The surface this binder covers is a patchwork of short helices, a stretch of strand and loops, where nonpolar side chains lie among charged groups and exposed backbone. It belongs to a nucleotidyltransferase domain-containing protein from Oscillospiraceae, and the 79-residue minibinder meets it mainly through its first helix.

Target sequence: MMLQIDLWSEAFAEKLKEAFGTRLKFLGYQGSYGRGEAAPQSDIDIVTVLDHVDTDDLNRYRLLVREMPHGELACGFLCGTRELYHWPKFDLYGLLLDTKPVWGNLLDWIPALTAGSLREALQIGVSNLYHAACHTYLYHENPKTALSALGKQAFFCLRFCSLLKDGVYRAAKKDLFPCLDSREKALLSLSLEPERTAGFSDKETADAYTLLLQWCGDILSKEEESSRGE

Starting binder: GLSVDSPDDLVHFILISQYYFSAPDPDAEDLVRQLVKAGFSPDEIEKGLKRLIAKPGVTETDRAFLRRTLEAARAYRAQ

Here is the predicted structure of the unmutated complex.
């Protein structure tokens, strides 16, 4: 049976407010529940912000999660306000855009995020993807088995590309796919079709990795061109 | 001040606005306050909201919220 995330998260908010009082700064959820893609076995990706976090806070938080129905599915992000304000921009953009707020306002606790900082975050995300692609091709016993995960990494970068290109953020794959060009569609398809990639030949595998590496390189080069006012 | 005619400022405007589309019952007055806090004048907020409302591909649910936000921006300016 599918969890009613709105009711669950509201109940959790009440537990957190009772336990932490004014120390609770924000509660929301993200992941597949936040994107409307949840299945019965999906994690409950919680986003919680406290004034600060120590191990006593972690112990208390853990007990509250265990008291919730389906608490074994709970995971996600717990952070203090100081650390959140300085969090890497790639993760902050994902956090801001994917989190459904339950209590509080996440915008109160993060720095101003601009097109320039979004381009910087994309550069970091794409360089991480490039590195991951190289690493898995070189060292993974069967590189085709990693293609779906690399495709998912590309998907998160493509969402930022779409926002920069036409000013619309499309959180779900089904909404993003029609807006992509043929190469970008091929990248996203790696995450959408894991059965197909599992059956790839060595040539098809190498072609997919070439696609990943070339796309990453092109995005990194575009960032320099955009900075010159083109 | 920030201007929605600047592509970089427009992305900032959209990032803030998009956060509210995630909420199940988004608070239009709060979006206006956040846009003012970010540095957009009431005139720029109206201009940006009108552009987003007119964009092809925006769902009717999001468009309705943007219209409520436009009303809230006008009320804010009247204060």
């Amino acid at each position: 049976m599918m969890l009613q995330i709105d009711l669950w998260s509201e109940a959790f908010a009440e537990k957190l407010k009772e336990a932490f009082g004014t120390r609770l700064k924000f509660l929301g959820y993200q992941g597949s529940y936040g994107r409307g893609e949840a299945a019965p076995q999906s994690d409950i990706d919680i986003v919680t912000v406290l004034d600060h976090v120590d191990t006593d806070d972690l112990n208390r938080y853990r007990l509250l999660v265990r008291e919730m129905p389906h608490g074994e599915l709970a995971c996600g992000f717990l952070c203090g306000t100081r650390e959140l304000y300085h969090w890497p921009k790639f993760d902050l953009y994902g956090l801001l855009l994917d989190t459904k707020p339950v209590w509080g306002n996440l915008l109160d606790w993060i720095p101003a995020l601009t097109a320039g900082s979004l381009r910087e975050a994309l550069q970091i995300g794409v360089s991480n993807l490039y590195h991951a692609a190289c690493h898995t091709y070189l060292y993974h016993e069967n590189p085709k088995t990693a293609l779906s995960a690399l495709g998912k990494q590309a998907f998160f970068c493509l969402r930022f590309c779409s926002l920069l290109k036409d000013g619309v953020y499309r959180a779900a794959k089904k909404d993003l796919f029609p807006c992509l060009d043929s190469r970008e569609k091929a990248l996203l398809s790696l995450s959408l079709e894991p059965e197909r990639t599992a059956g790839f030949s060595d040539k098809e595998t190498a072609d997919a990795y070439t696609l990943l590496l070339q796309w990453c390189g092109d995005i990194l080069s575009k960032e320099e061109e955009s900075s010159r006012g083109e | 001040g920030l201007s929605v005619d600047s592509p970089d400022d427009l992305v900032h405007f959209i990032l803030i606005s998009q956060y509210y589309f995630s909420a199940p019952d988004p608070d239009a007055e709060d979006l206006v306050r956040q846009l003012v806090k970010a540095g957009f004048s009431p005139d720029e907020i109206e201009k940006g909201l009108k552009r987003l409302i007119a964009k092809p591909g925006v769902t009717e649910t999001d468009r309705a919220f943007l219209r409520r936000t436009l009303e809230a921006a006008r009320a804010y300016r009247a204060q």

Each candidate makes one binder mutation in the running best and is ranked against it. All structures and outcomes here are computed predictions, with no experiment to confirm them.

Does H12→D impair binding to the target? No; predicted binding is left intact. In the binder's first helix, H12 hydrogen-bonds to the backbone of target L113, whereas aspartate rests against T114 and bonds to the backbone of A115. Other contacts fall away, including the salt bridge from binder K37 to target D108, so gains and losses may cancel. The starting design remains the running best.

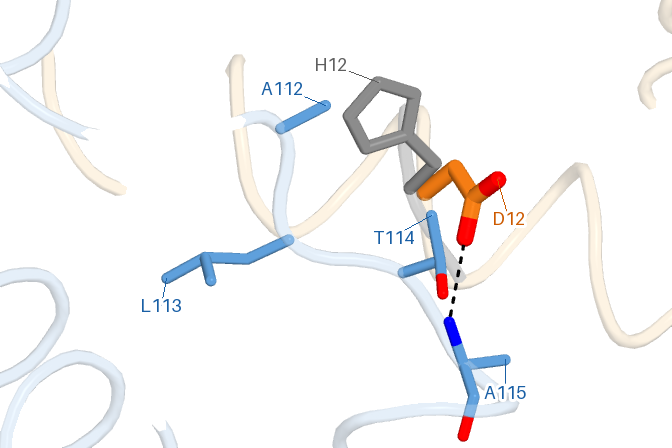
H12→D beside target L113, T114 and A115, with the old side chain gray, the new one orange and target residues blue. Dashes in these pictures mark polar contacts in a single prediction; the text goes by what most predictions agree on, which may be fewer bonds.

True or false: relative to the running best, V11→M would favor binding. True, and the predicted gain is large. Valine at this first-helix position reaches only target A115, while methionine also meets T114, L118, L163 and L164. Its long, flexible side chain probably buries nonpolar surface that valine leaves open. This candidate becomes the running best.

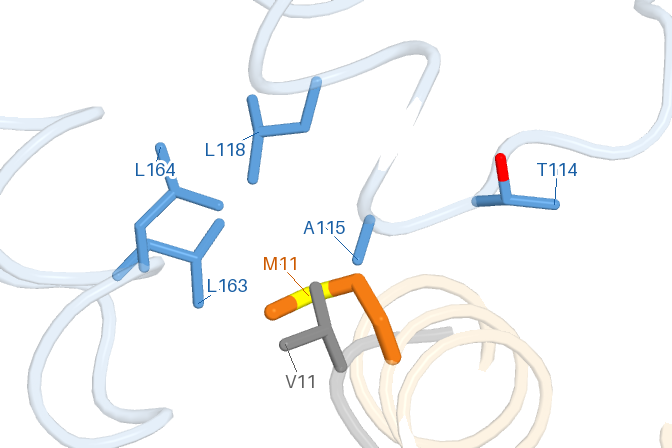
V11→M among target T114, A115, L118, L163 and L164.

Does Q18→L make the binder stickier? No, it is predicted to be about equally sticky. Leucine keeps glutamine's contacts with target L97 and Y169 and adds L163, but binder L15, a helical turn away, loses touch with L97. The packing seems merely redistributed, and Q18 stays.

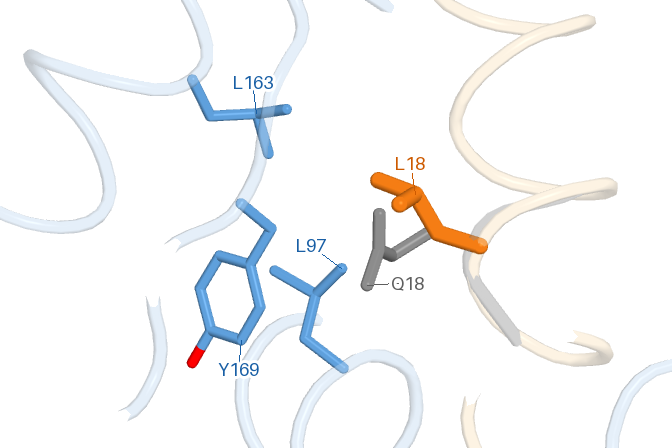
Q18→L with target L97, L163 and Y169.

True or false: with S22→N, the binder no longer binds as well as the running best. False; it is predicted to bind better. At the end of the first helix, serine leans on target K100 and bonds to it through the binder's backbone. Asparagine keeps that bond, rests against T99 and adds hydrogen bonds to the backbone of L97 and T99. Its longer reach and amide group apparently suit this exposed main chain, and N22 is carried forward.

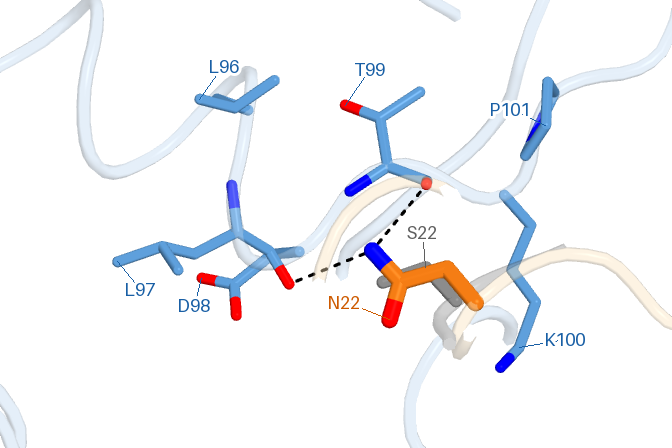
S22→N along the target stretch from L96 to P101.

Is L15→W a good idea or a bad idea for binding? A bad idea; predicted binding drops. Midway along the first helix, leucine sits against target Y93, L96, L97 and L113. Tryptophan gains a hydrogen bond to the L113 backbone but gives up L97, and its bulky ring may fit this site poorly. The running best keeps L15.

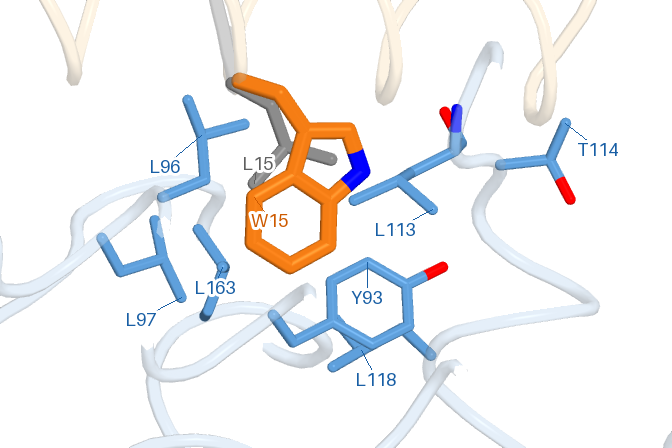
L15→W amid target Y93, L96, L97 and L113.

Does D8→H impair binding? Yes, modelled binding is impaired. In the running best, D8, early in the first helix, touches target T114 and hydrogen-bonds to the backbone of G116. Histidine only grazes A115, G116 and R119. A target helix begins here, and its free backbone NH groups probably prefer a carboxylate. D8 is retained.

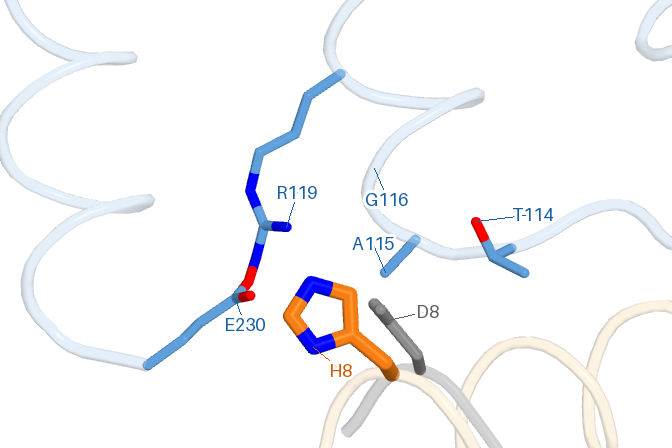
D8→H near target T114, A115, G116 and R119.

True or false: V58→L would favor binding over the running best. False; computed binding is essentially unaffected. From a binder loop, valine just brushes target V168, and the longer leucine settles against it. That extra contact at the margin seems to count for little, so V58 stays.

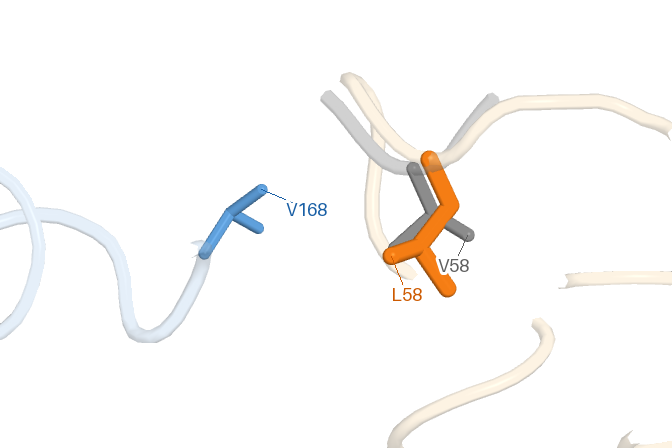
V58→L next to target V168.

Does A23→T make the binder stickier? No, about equally sticky in the prediction. In the loop after the first helix, either residue rests on target P101. Binder N22 loses its backbone bond to target K100 at no evident cost, and the mutation is left behind.

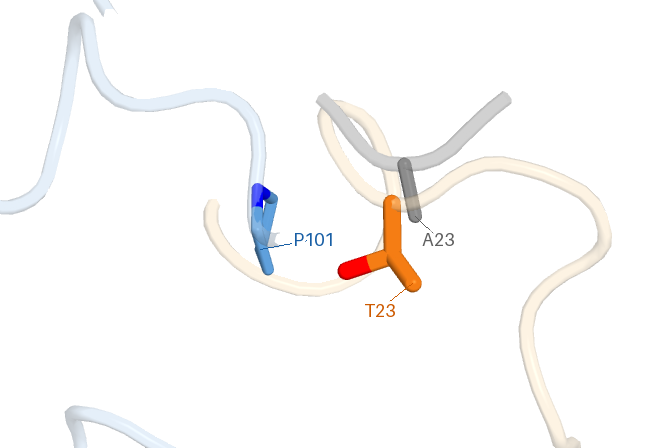
A23→T beside target P101.

True or false: with L15→N, the binder no longer holds the target as well. False; it is expected to bind better now. Asparagine gives up leucine's contact with target L97 but still lies against Y93 and L96, and it hydrogen-bonds to Y93 and the L113 backbone. Binder D8 and N22 also gain bonds to the backbone of target A115 and L96, respectively. A site that looks greasy can hold polar partners, which a compact amide plausibly satisfies. This is the new running best.

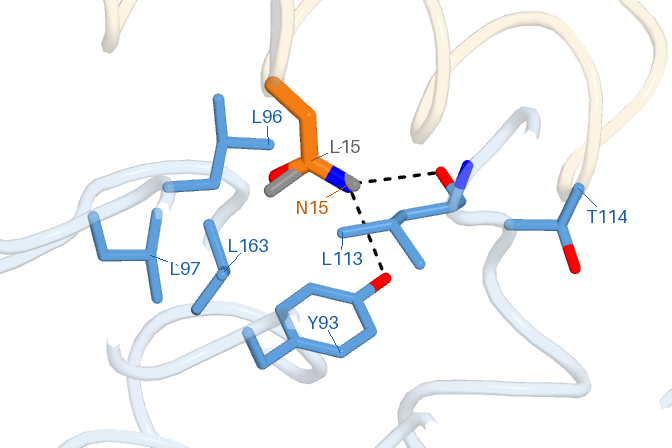
L15→N with target Y93, L96, L97 and L113.

How about N22→M: good idea or bad? Bad; predicted affinity falls. Methionine lies against target D98 and K100, but the hydrogen bonds to L96, L97, T99 and K100 disappear, and binder N15 slips away from target L96. Nonpolar contact appears a poor substitute for pairing with this backbone, so N22 stays.

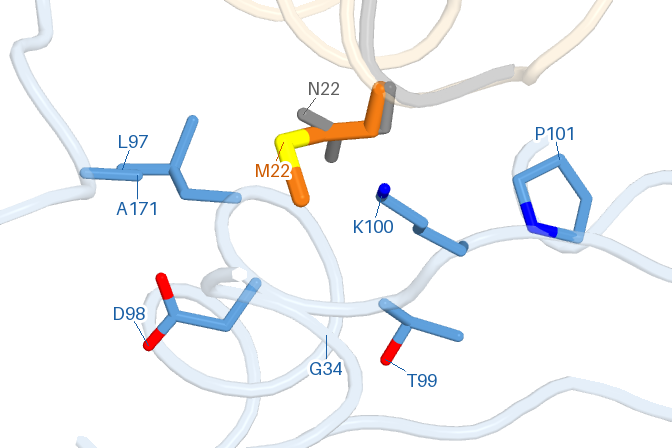
N22→M near target L97, D98, T99 and K100.

Does H12→Y impair binding? No; it is predicted to remain intact. In the running best, H12 rests on target A112, and tyrosine does the same. Together with the aspartate result, this suggests a tolerant position. Histidine is kept.

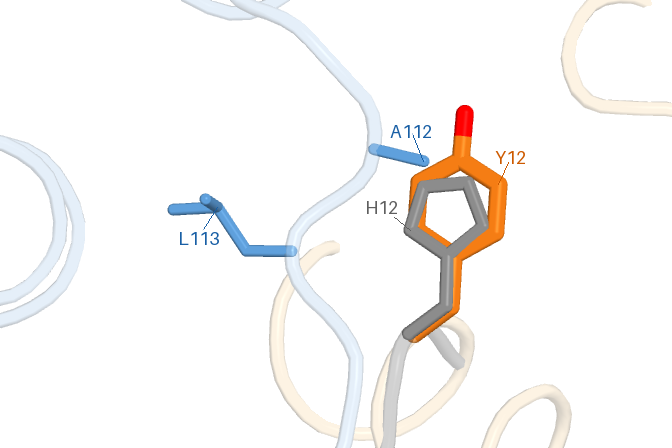
H12→Y beside target A112 and L113.

True or false: relative to the running best, Y19→G would favor binding. False; it is predicted to disfavor binding strongly. From the first helix, tyrosine nestles among target F26, L96, P101, N105, L106 and L107 and hydrogen-bonds to the L106 backbone. Glycine scarcely reaches P101, and binder N22 and A23 lose contacts too. Removing the ring likely leaves a hollow, and glycine may also loosen the helix. Y19 stays.

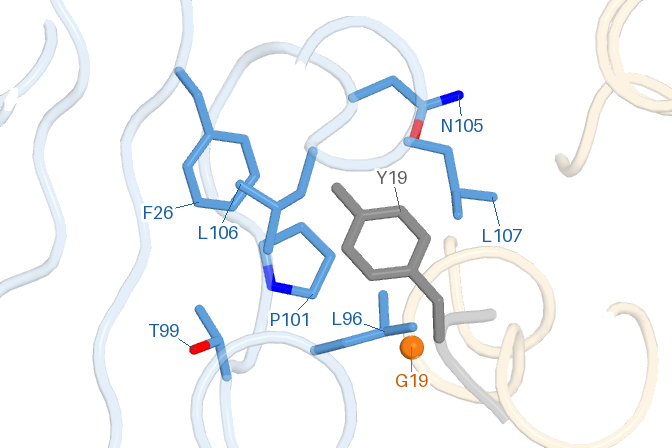
Y19→G among target F26, L96, P101, N105, L106 and L107.

Does N15→D make the binder stickier? No, less sticky by prediction. Aspartate has nearly asparagine's shape and keeps the contacts with target Y93 and L96, including the Y93 hydrogen bond. It loses the bond to the L113 backbone, presumably because a carboxylate has no hydrogen to donate, and burying a charge may add to the cost. The running best keeps N15.

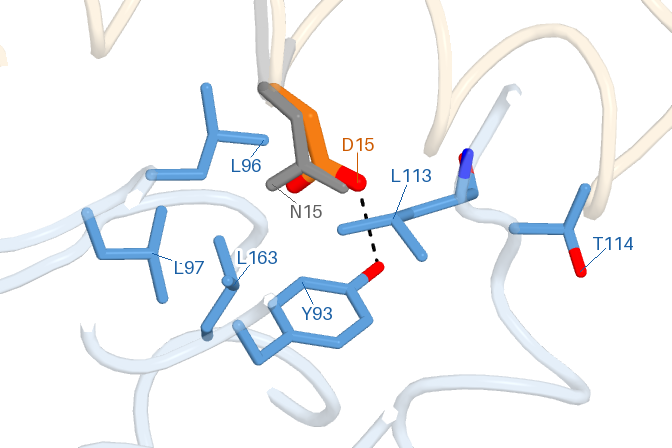
N15→D with target Y93, L96 and L113.

True or false: with D8→F, the binder no longer binds as well as the running best. True, it is predicted to bind far less well. Phenylalanine lies against target A115 and G116, but cannot make the hydrogen bonds that aspartate forms with their backbone. As with histidine, a ring seems unable to replace a small acceptor at the start of this target helix. D8 remains.

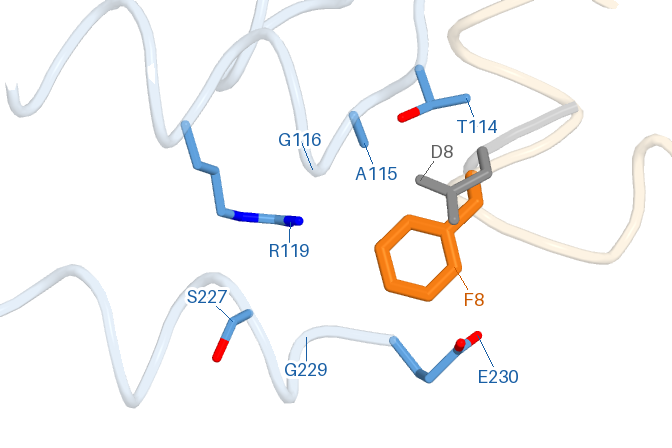
D8→F near target T114, A115, G116 and R119.

Is P7→A a good or a bad idea for binding? Neither, really; modelled binding holds steady. Proline and alanine alike only skim target A115 from the start of the first helix, so there is little contact to gain or lose. P7 stays.

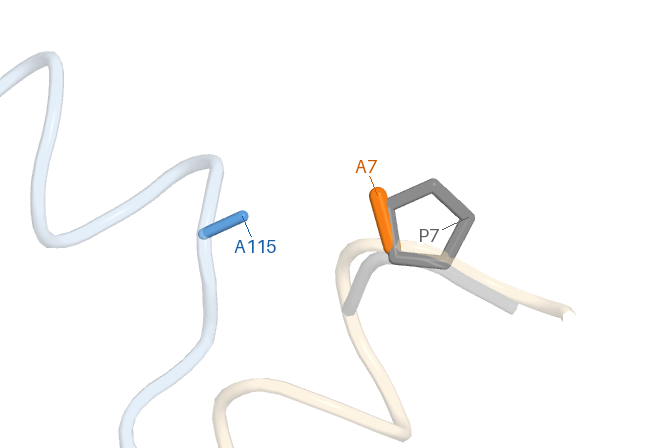
P7→A beside target A115.

Does I16→V impair binding? No; computed binding is preserved. Valine is one carbon smaller but still reaches target L107 from the first helix, suggesting that isoleucine's extra carbon adds little. The running best is unchanged.

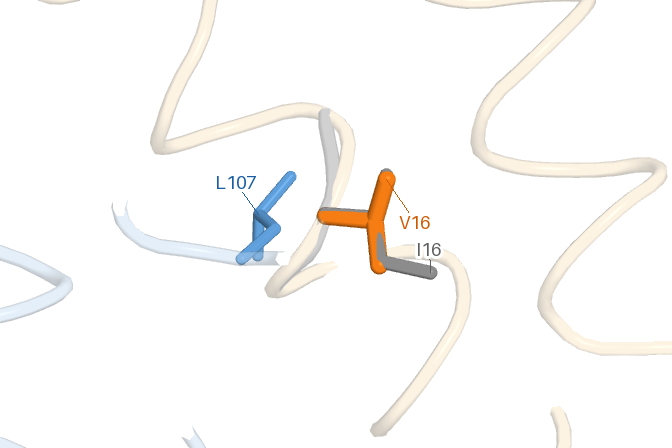
I16→V next to target L107.

True or false: compared with the running best, N15→S would favor binding. False; the prediction is weaker binding. Serine makes only glancing contact with target Y93, L96, L97 and L113, and asparagine's hydrogen bonds are gone. Polarity alone appears insufficient when the side chain is too short to reach its partners. N15 is kept.

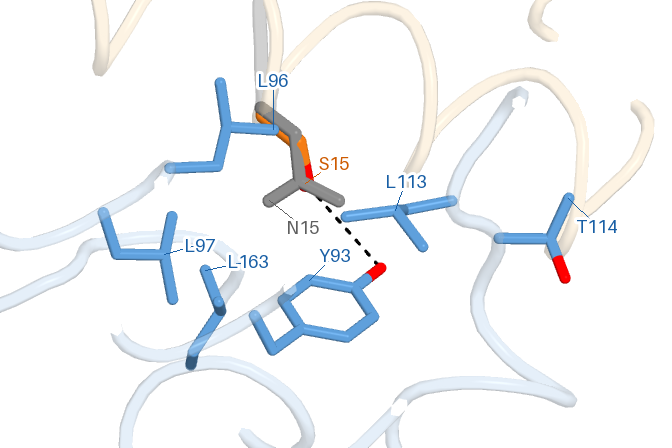
N15→S amid target Y93, L96, L97 and L113.

Does G57→W make the binder stickier? No, it is expected to be less sticky. This loop glycine hardly meets target V168 and R170, while tryptophan presses against V168, so the contacts do not explain the drop. The loop may need glycine's backbone freedom. G57 stays.

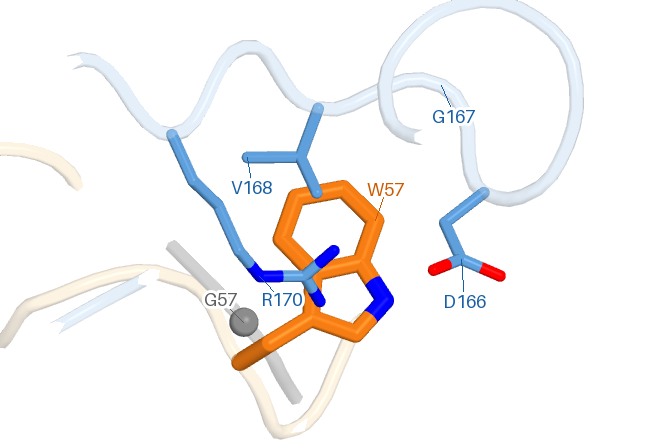
G57→W near target D166, G167, V168 and R170.

The best candidate overall carries V11→M/L15→N/S22→N. It ranks far above the starting design in predicted binding, and its interface is modelled with confidence.

Its sequence: GLSVDSPDDLMHFINISQYYFNAPDPDAEDLVRQLVKAGFSPDEIEKGLKRLIAKPGVTETDRAFLRRTLEAARAYRAQ

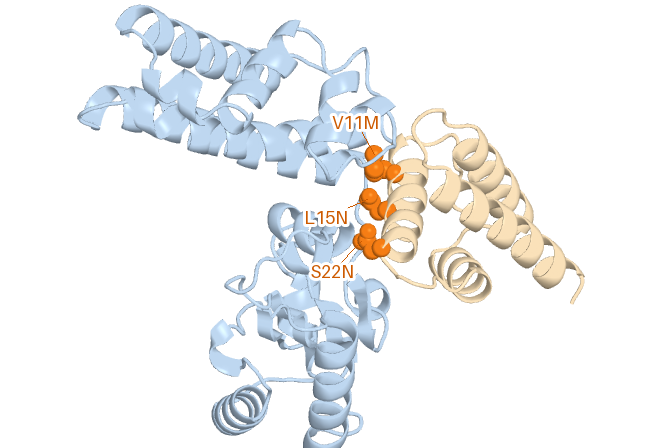
The whole final complex, with the target pale blue, the binder pale orange and the side chains that differ from the start as orange spheres.

For this target, the predictions favor a binder helix that combines nonpolar packing with hydrogen bonds to exposed backbone. For packing, they favor a long, flexible methionine at binder position 11, reaching target L118 and L163, and a tyrosine at 19, filling the space around L96, P101 and L106. For hydrogen bonding, they favor aspartate at binder position 8, facing the backbone of target A115 and G116, asparagine at 15, linking Y93 with the L113 backbone, and asparagine at 22, pairing with the backbone of L96, L97 and T99.

The substitutions tried at binder positions 7, 12, 16, 18, 23 and 58 make little predicted difference. The changes to avoid, by these predictions, are stripping the side chain from 19, putting a ring at 8, trading the amide at 22 for methionine, placing a bulky, acidic or very short residue at 15, and replacing the loop glycine at 57 with tryptophan.